Q: The target is a DUF6968 domain-containing protein from Blastococcus saxobsidens: MTMVQQLGQVVAERRLEAVAADGTRTPVTVLIGAPVPDPAGGGDWFCPHRVDGLGEDSAGGAFGVDSLQALLLSVHALRLGLDQRAEEASVRLEWLGLPDTGLTVPPPFLGLRPRG

The starting binder is a nanobody: QVQLVESGGGLVQAGDSLRLSCAASGRTSSTYAMGWFRQALGKEREFVAVILWSGGFTYYTDSVKGRFTISRDNAKNTVYLQMNSLKPEDTAVYYCARIDSLVVPNLNEEDSYDYWGQGTQVTVSS

Computed backbone of the complex, before any changes:
């Protein structure tokens, strides 16, 4: 039995579509894993995420001082990564037929600083 | 100043195992993740594996899943890459890399990694 890479417990999922200029639609799956503690730091957390189906499958995430901050920042990281990769692949991402991923985190959740 | 020093590379035969080590020095308390990339002659450097400082999350490129295992020893500030069932296509210079950023959109990308080692050569003959 081979050692299988572990994302951890999946706590949220969103299904998007990548829409190419010719109208081709390809499914994209976004998964958010449960925040995990940082035992060496005595309190820091990491919230992993995955993106499957938008080019190469990938993982990302964010660190936070508690599990909630890590989760919220991971959603922010996910939005940034999706925007960049969609631009690179020349596709538009849609959620429920809308030209938006719905992954916007309001400014009070982004370290208490407005987005510019 | 952070320095990453890889060791453990060498010439081996297909089917053999090899363990790479990457010792980190400097301000390691801000280390969030450590990973390995490799570059074969004439190719672009590619992601191999990454492990979080917490140890709770690892991620591997598809071609090494089941054969390579990344691990860490926080007391020694060292990350390891255990490479089993080596194939000639694993021949490359292997680089250790470190993430200091709190927000990491894509762990597979070089731009996510803030510090890099000098590399260690692994050559797998048939």
């Amino acid at each position: 039995m081979t050692m299988v890479q572990q994302l951890g417990q999946v706590v949220a999922e969103r299904r998007l579509e990548a829409v190419a200029a010719d109208g081709t639609r390809t499914p994209v799956t976004v998964l958010i894993g449960a925040p995990v503690p940082d035992p060496a730091g005595g309190g820091d957390w990491f919230c992993p995420h995955r993106v499957d189906g938008l080019g190469e499958d990938s993982a990302g995430g964010a660190f936070g001082v508690d599990s909630l901050q890590a989760l919220l920042l991971s959603v922010h990281a996910l939005r940034l990564g999706l925007d960049q990769r969609a631009e690179e692949a020349s596709v538009r991402l849609e959620w429920l037929g809308l030209p938006d991923t719905g992954l916007t985190v309001p400014p009070p959740f982004l370290g208490l600083r407005p987005r510019g | 100043q952070v320095q990453l020093v890889e060791s453990g590379g060498g010439l081996v035969q297909a089917g053999d195992s090899l363990r790479l080590s990457c010792a980190a020095s400097g301000r390691t308390s801000s280390t969030y993740a450590m990973g390995w990339f490799r570059q074969a002659l004439g190719k672009e450097r590619e992601f191999v594996a990454v492990i979080l400082w917490s140890g709770g999350f690892t991620y591997y490129t598809d071609s090494v899943k089941g054969r390579f295992t990344i691990s860490r020893d926080n007391a020694k500030n060292t990350v390891y890459l255990q490479m089993n069932s080596l194939k000639p296509e694993d021949t490359a210079v292997y680089y250790c890399a470190r993430i200091d950023s709190l927000v990491v959109p894509n762990l597979n990308e070089e731009d996510s990694y803030d510090y890099w080692g000098q590399g260690t050569q692994v050559t797998v003959s048939s």

Where do they meet?

A: The binder's CDR2 loop covers target strand residues F46, P48 and F63 and reaches loop residues D38 and A40. CDR3 hydrogen-bonds along the backbone of target A59, G61 and F63, and touches A77 on a helix. Numbering is sequential along each chain, not an antibody scheme. All structures and binding changes here are computed, with no confirmation by measurement.

Q: Trial 1 changes L to Y at position 52, which rests against target F46 and F63. Would you expect that to loosen the hold?

A: Yes, predicted binding falls sharply, and no reliable pose emerges. A rigid ring may not fit beside those phenylalanines. The starting design remains the baseline.

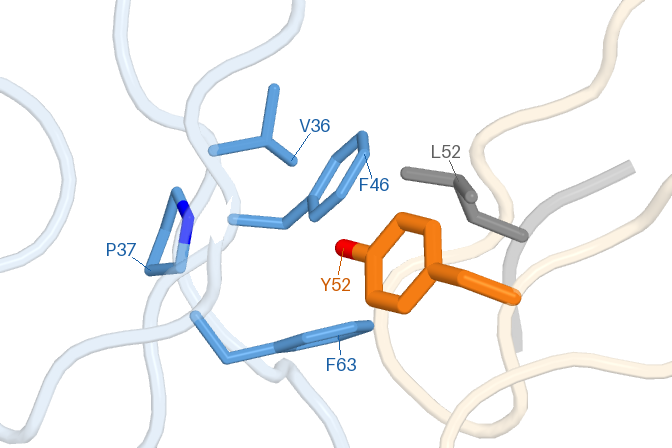
L to Y at position 52 near target F46 and F63, with the old side chain gray, the new one orange and target residues blue. Here and below, any dashes link polar atoms that lie close in one sampled model; a bond that most other predictions lack is treated as absent in the text.

Q: Trial 2 changes G to S at position 56 in CDR2, where glycine makes no lasting contact. How does it stack up against the baseline?

A: Ahead, in the predictions. Serine hydrogen-bonds to the backbone of target P37, probably giving the loop an extra anchor with little added bulk. This becomes the baseline.

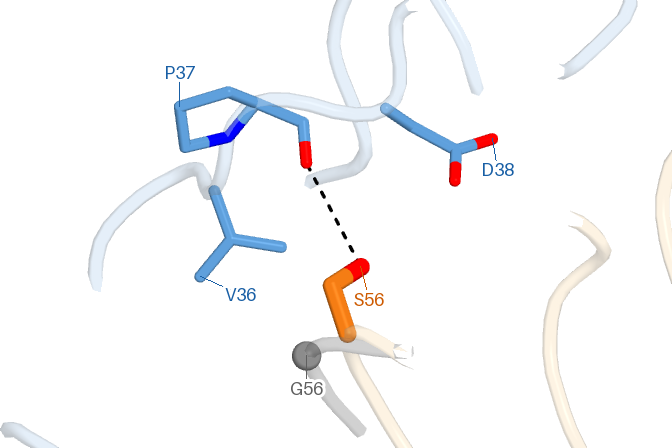
G to S at position 56, with target V36, P37 and D38.

Q: Trial 3 changes F to M at position 57 and L to W at 102. F57 touches target L7, F46 and P48, while L102 shares a backbone hydrogen bond with F63. Should I worry about binding?

A: Yes, it is predicted to worsen greatly. M57 touches target V36 and F46, and W102 keeps the backbone bond and reaches R113. But the pose shifts, taking binder Y32 and L52 off target F63, and binder W53 off A40. Either change could be responsible, and neither is kept.

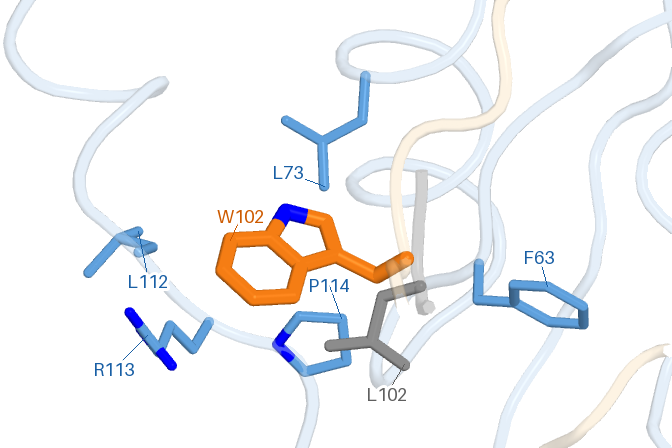
L to W at position 102, with target F63 and R113.

Q: Trial 4 changes Y to H at position 59 in CDR2. The tyrosine lies against target Q6, R50, S58 and A59 and hydrogen-bonds to the D57 backbone. Up, down or flat?

A: Far down, as modelled. Histidine retains only target A59, and neighbouring binder Y60 loses Q6. The smaller ring probably cannot span this patch, so tyrosine stays.

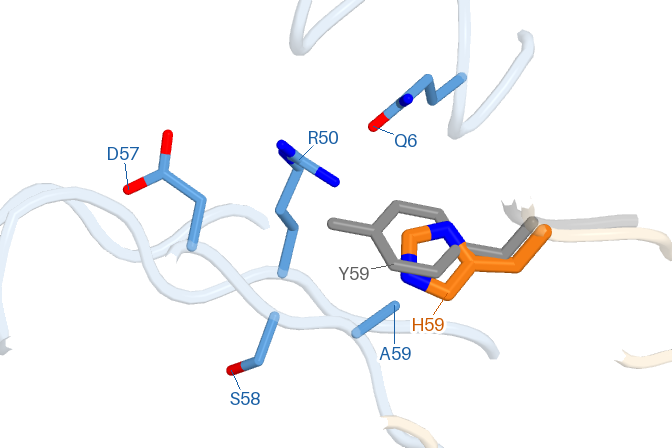
Y to H at position 59, with target Q6, R50, D57, S58 and A59.

Q: Trial 5 changes V to H at position 103 and V to M at 104. V103 touches target A77, and V104 bonds backbone to backbone with G61. Is this variant worse than the baseline?

A: Yes, it is predicted to be worse. M104 reaches target A62, L73, H76 and A77. The backbone bonds to F63 and G61 move from binder positions 102 and 104 to 103 and 105, suggesting that CDR3 slips along the strand. Binder Y59 also loses its bond to target D57. The changes cannot be judged separately, and both are dropped.

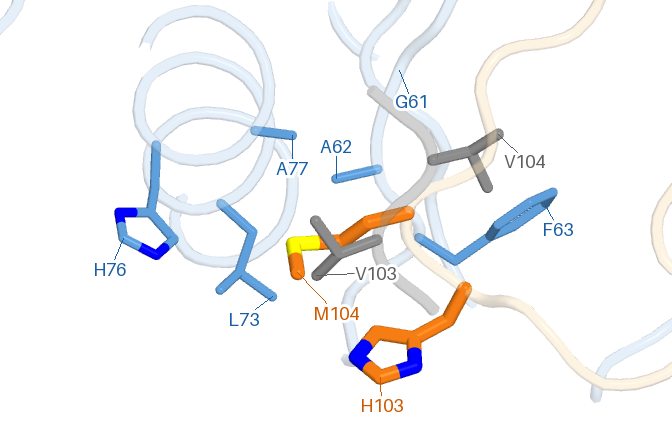
V to H at position 103 and V to M at 104, with target G61, F63, L73 and A77.

Q: Trial 6 changes F to L at position 57 and Y to F at 59, the residues covering target L7, F46 and P48 and the patch around S58. Would the binder hold more firmly?

A: No, far less firmly in the model. The pose shifts, leaving L57 on target F46 alone and F59 on M3 and A59. Without a hydroxyl, F59 cannot make tyrosine's bond to target D57, though the smaller leucine may matter too. The baseline stands.

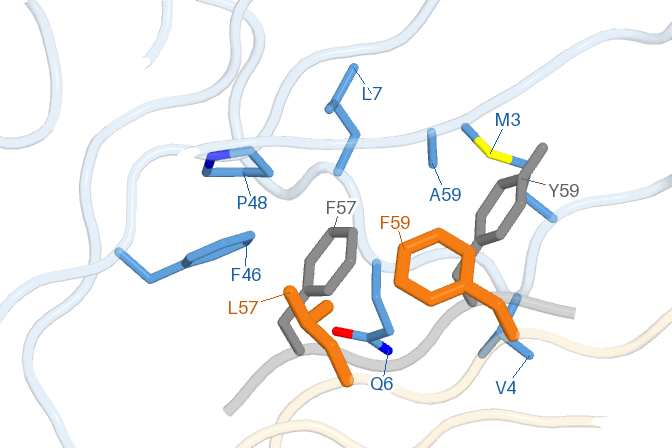
F to L at position 57 and Y to F at 59, with target M3, F46, P48 and A59.

Q: Trial 7 changes L to F at position 52, against target F46 and F63. Would you expect a looser hold?

A: Yes, much looser by prediction, with no dependable pose. Since tyrosine behaves the same way, the ring itself is the likely obstacle. Leucine stays.

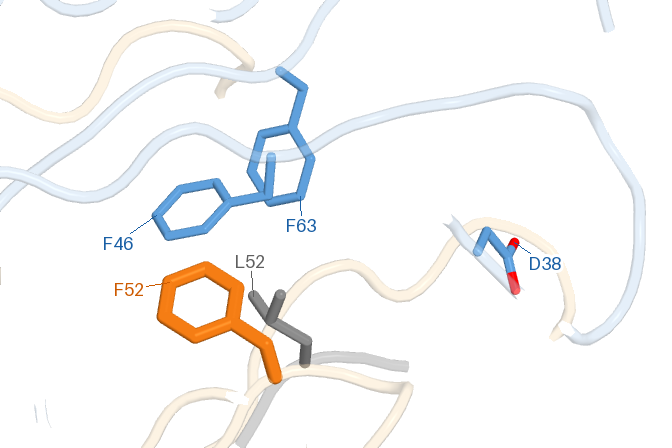
L to F at position 52, with target F46 and F63.

Q: Trial 8 changes L to F at position 107 in CDR3. Leucine lies over target A59 and G60, with a backbone bond to A59. How does this compare with the baseline?

A: It is predicted to come out ahead. Phenylalanine keeps those contacts and adds target F46, probably because the tiny alanine and glycine leave room for a ring. Binder S56 and N108 also gain hydrogen bonds to target D38 and E56, respectively. This is the new baseline.

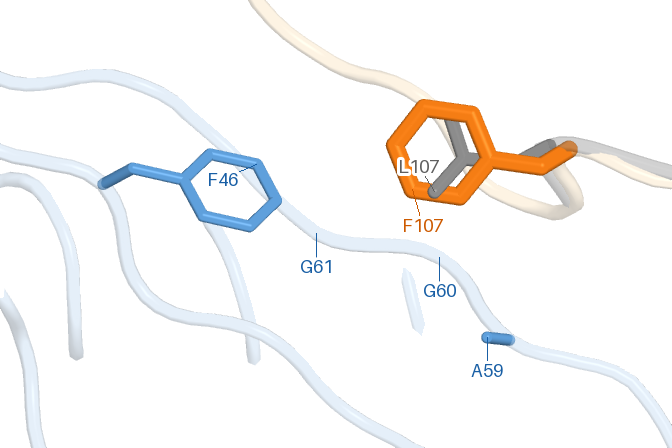
L to F at position 107, with target F46, A59 and G60.

Q: Trial 9 changes Y to K at position 59, where tyrosine touches target Q6, S58 and A59 and bonds to the D57 and S58 backbone. Is that cause for concern?

A: Yes, computed binding drops steeply, and the pose is too uncertain to read. Lysine lacks the flat ring and may be repelled by target R50. It is discarded.

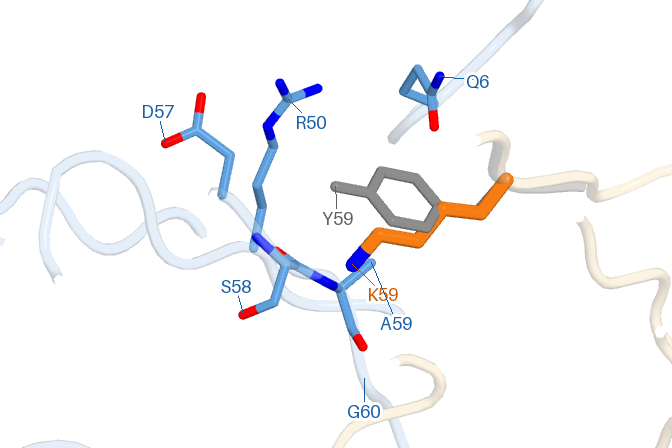
Y to K at position 59, laid onto the earlier design's pose, with target R50, D57 and S58.

Q: Trial 10 changes S to T at position 54 and F to L at 107. S54 hydrogen-bonds to target D38, and F107 covers F46, A59 and G60. Does binding rise, fall or stay flat?

A: It is predicted to fall a long way. T54 touches target D38 and P39 without that bond, L107 misses F46, and the bonds gained in trial 8 disappear. Undoing that trial probably explains part of the loss, and threonine may add to it. Neither change is kept.

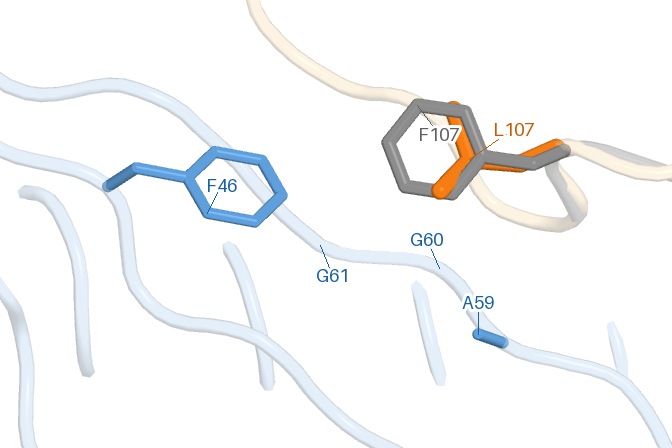
F to L at position 107, with target F46, A59 and G60.

Q: Trial 11 changes W to R at position 53 and L to P at 102. W53 touches target A40, and L102 has its backbone bond to F63. Is this a worse binder than the baseline?

A: No, it is predicted to be better. R53 forms salt bridges with target D38 and D44 and lies against A40 and F63. P102 keeps the backbone bond and touches F63, while binder S56 loses its bond to D38. Arginine suits this acidic loop and proline may stiffen CDR3, but their contributions cannot be separated. Both enter the baseline.

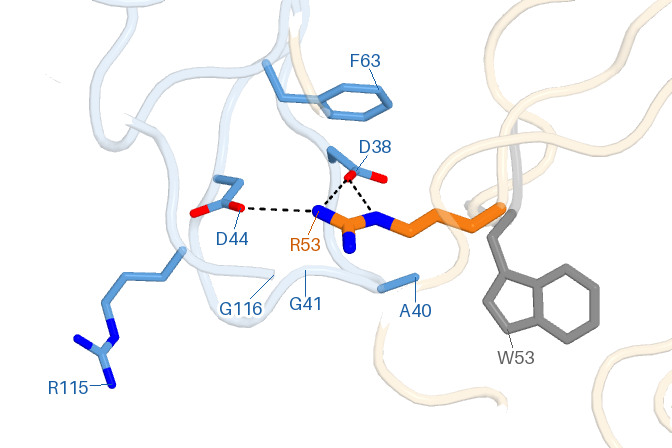
W to R at position 53, with target D38, A40, D44 and F63.

Q: Trial 12 changes S to A at position 56, which now only grazes target V36 and P37. Would the grip be firmer?

A: No, the predicted grip is weaker. Alanine grazes the same residues, while binder R53 loses target A40 and binder S54 trades P39 for D38. These contacts do not clearly explain the result. Serine stays.

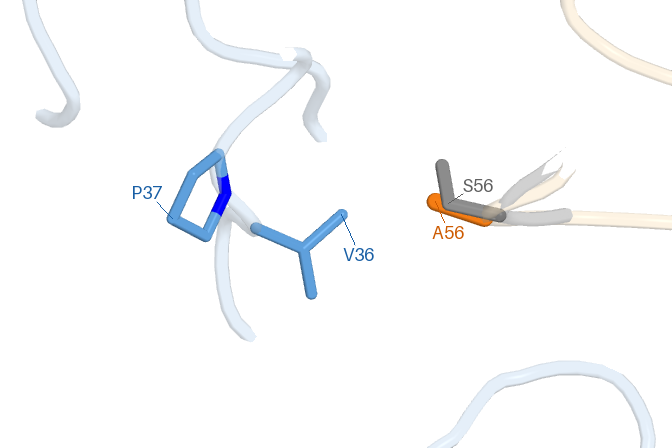
S to A at position 56, with target V36 and P37.

Q: Trial 13 changes L to M at position 52, still against target F46 and F63. Do you expect the hold to loosen?

A: No, it is predicted to tighten. Methionine touches the same phenylalanines, and binder F57 gains target A59, though binder P102 loses its packing against F63. A flexible, unbranched chain may settle where rigid rings cannot. This becomes the baseline.

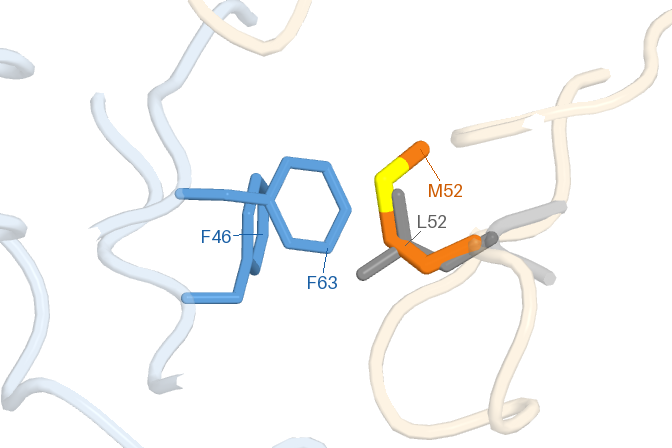
L to M at position 52, with target F46 and F63.

Q: Trial 14 changes S to T at position 54 alone. Serine touches target D38 and P39 and hydrogen-bonds to D38 and the A40 backbone. Where does that stand against the baseline?

A: Behind it, as computed. Threonine keeps the D38 bond and touches A40 but loses the bond to its backbone. The extra methyl may misalign the hydroxyl, consistent with the bond lost in trial 10. Serine is retained.

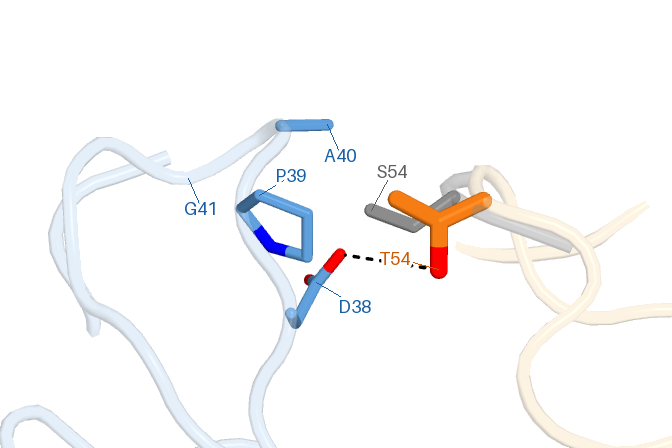
S to T at position 54, with target D38, P39 and A40.

Q: Trial 15 changes Y to E at position 59, whose ring spans target Q6, R50, S58 and A59, with bonds to the D57 and S58 backbone. Should that worry me?

A: Yes, binding is predicted to weaken. Glutamate makes a salt bridge with target R50 and still touches A59, but the backbone bonds go, and binder Y60 and K65 lose target Q6. Matching the charge apparently cannot replace tyrosine's ring and hydroxyl. The baseline holds.

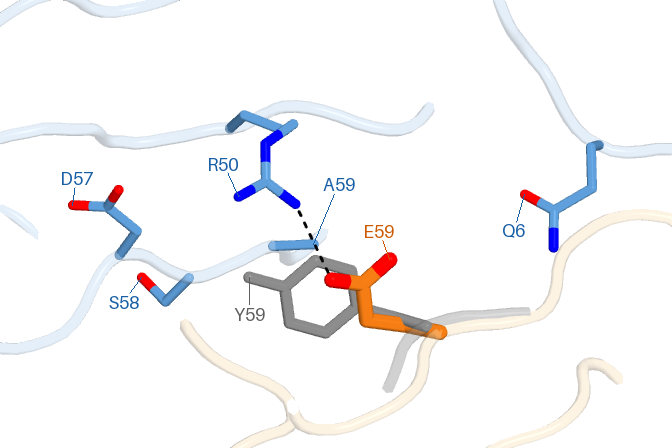
Y to E at position 59, with target Q6, R50 and A59.

Q: Trial 16 changes Y to D at position 32 in CDR1, which leans on target F63. Up, down or flat?

A: Down, by prediction. Aspartate finds no stable contact, and although binder T31 reaches target F63, binder R53 loses its salt bridge to D38. A short, charged side chain is probably a poor cover for phenylalanine. Tyrosine stays.

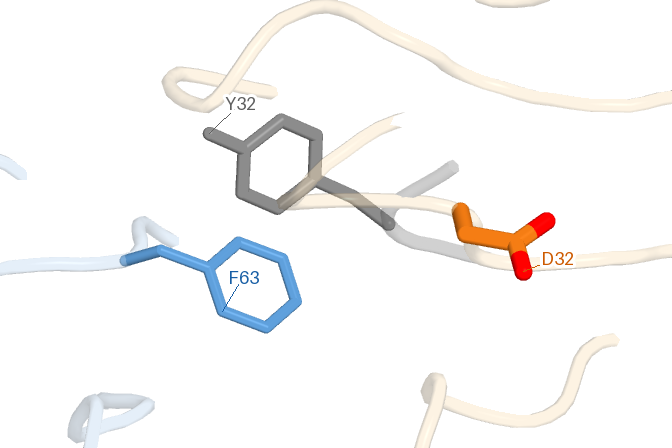
Y to D at position 32, with target F63.

Q: Which design is best overall?

A: The one from trial 13: QVQLVESGGGLVQAGDSLRLSCAASGRTSSTYAMGWFRQALGKEREFVAVIMRSGSFTYYTDSVKGRFTISRDNAKNTVYLQMNSLKPEDTAVYYCARIDSPVVPNFNEEDSYDYWGQGTQVTVSS

It carries M52, R53, S56, P102 and F107. Its predicted binding is far better than the starting design's, and the interface is modelled with confidence.

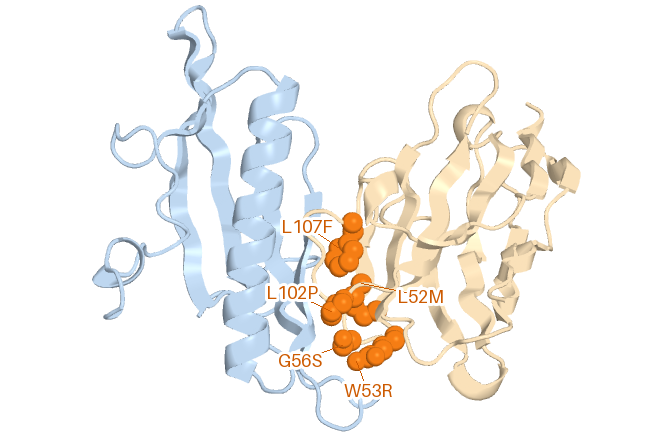
The final complex, with the target pale blue, the binder pale orange and side chains that differ from the start as orange spheres.

Q: What does this target want from a binder?

A: The predictions favor hydrophobic cover for target F46 and F63: flexible methionine at binder position 52, with aromatic rings at 32, 57 and 107, although 57 is never changed alone. Along the target loop from P37 to D44, they favor small, polar serines at binder positions 54 and 56, and arginine at 53, whose benefit is seen only together with proline at 102. Binder position 59 does best with tyrosine, which both packs and hydrogen-bonds, and CDR3 appears to need its backbone pairing with target A59, G61 and F63 kept in place.

They argue against rings at binder position 52, threonine at 54, alanine at 56, aspartate at 32 and enlarging 103 and 104 together. They also disfavor every replacement tried for Y59, even one that gains a salt bridge.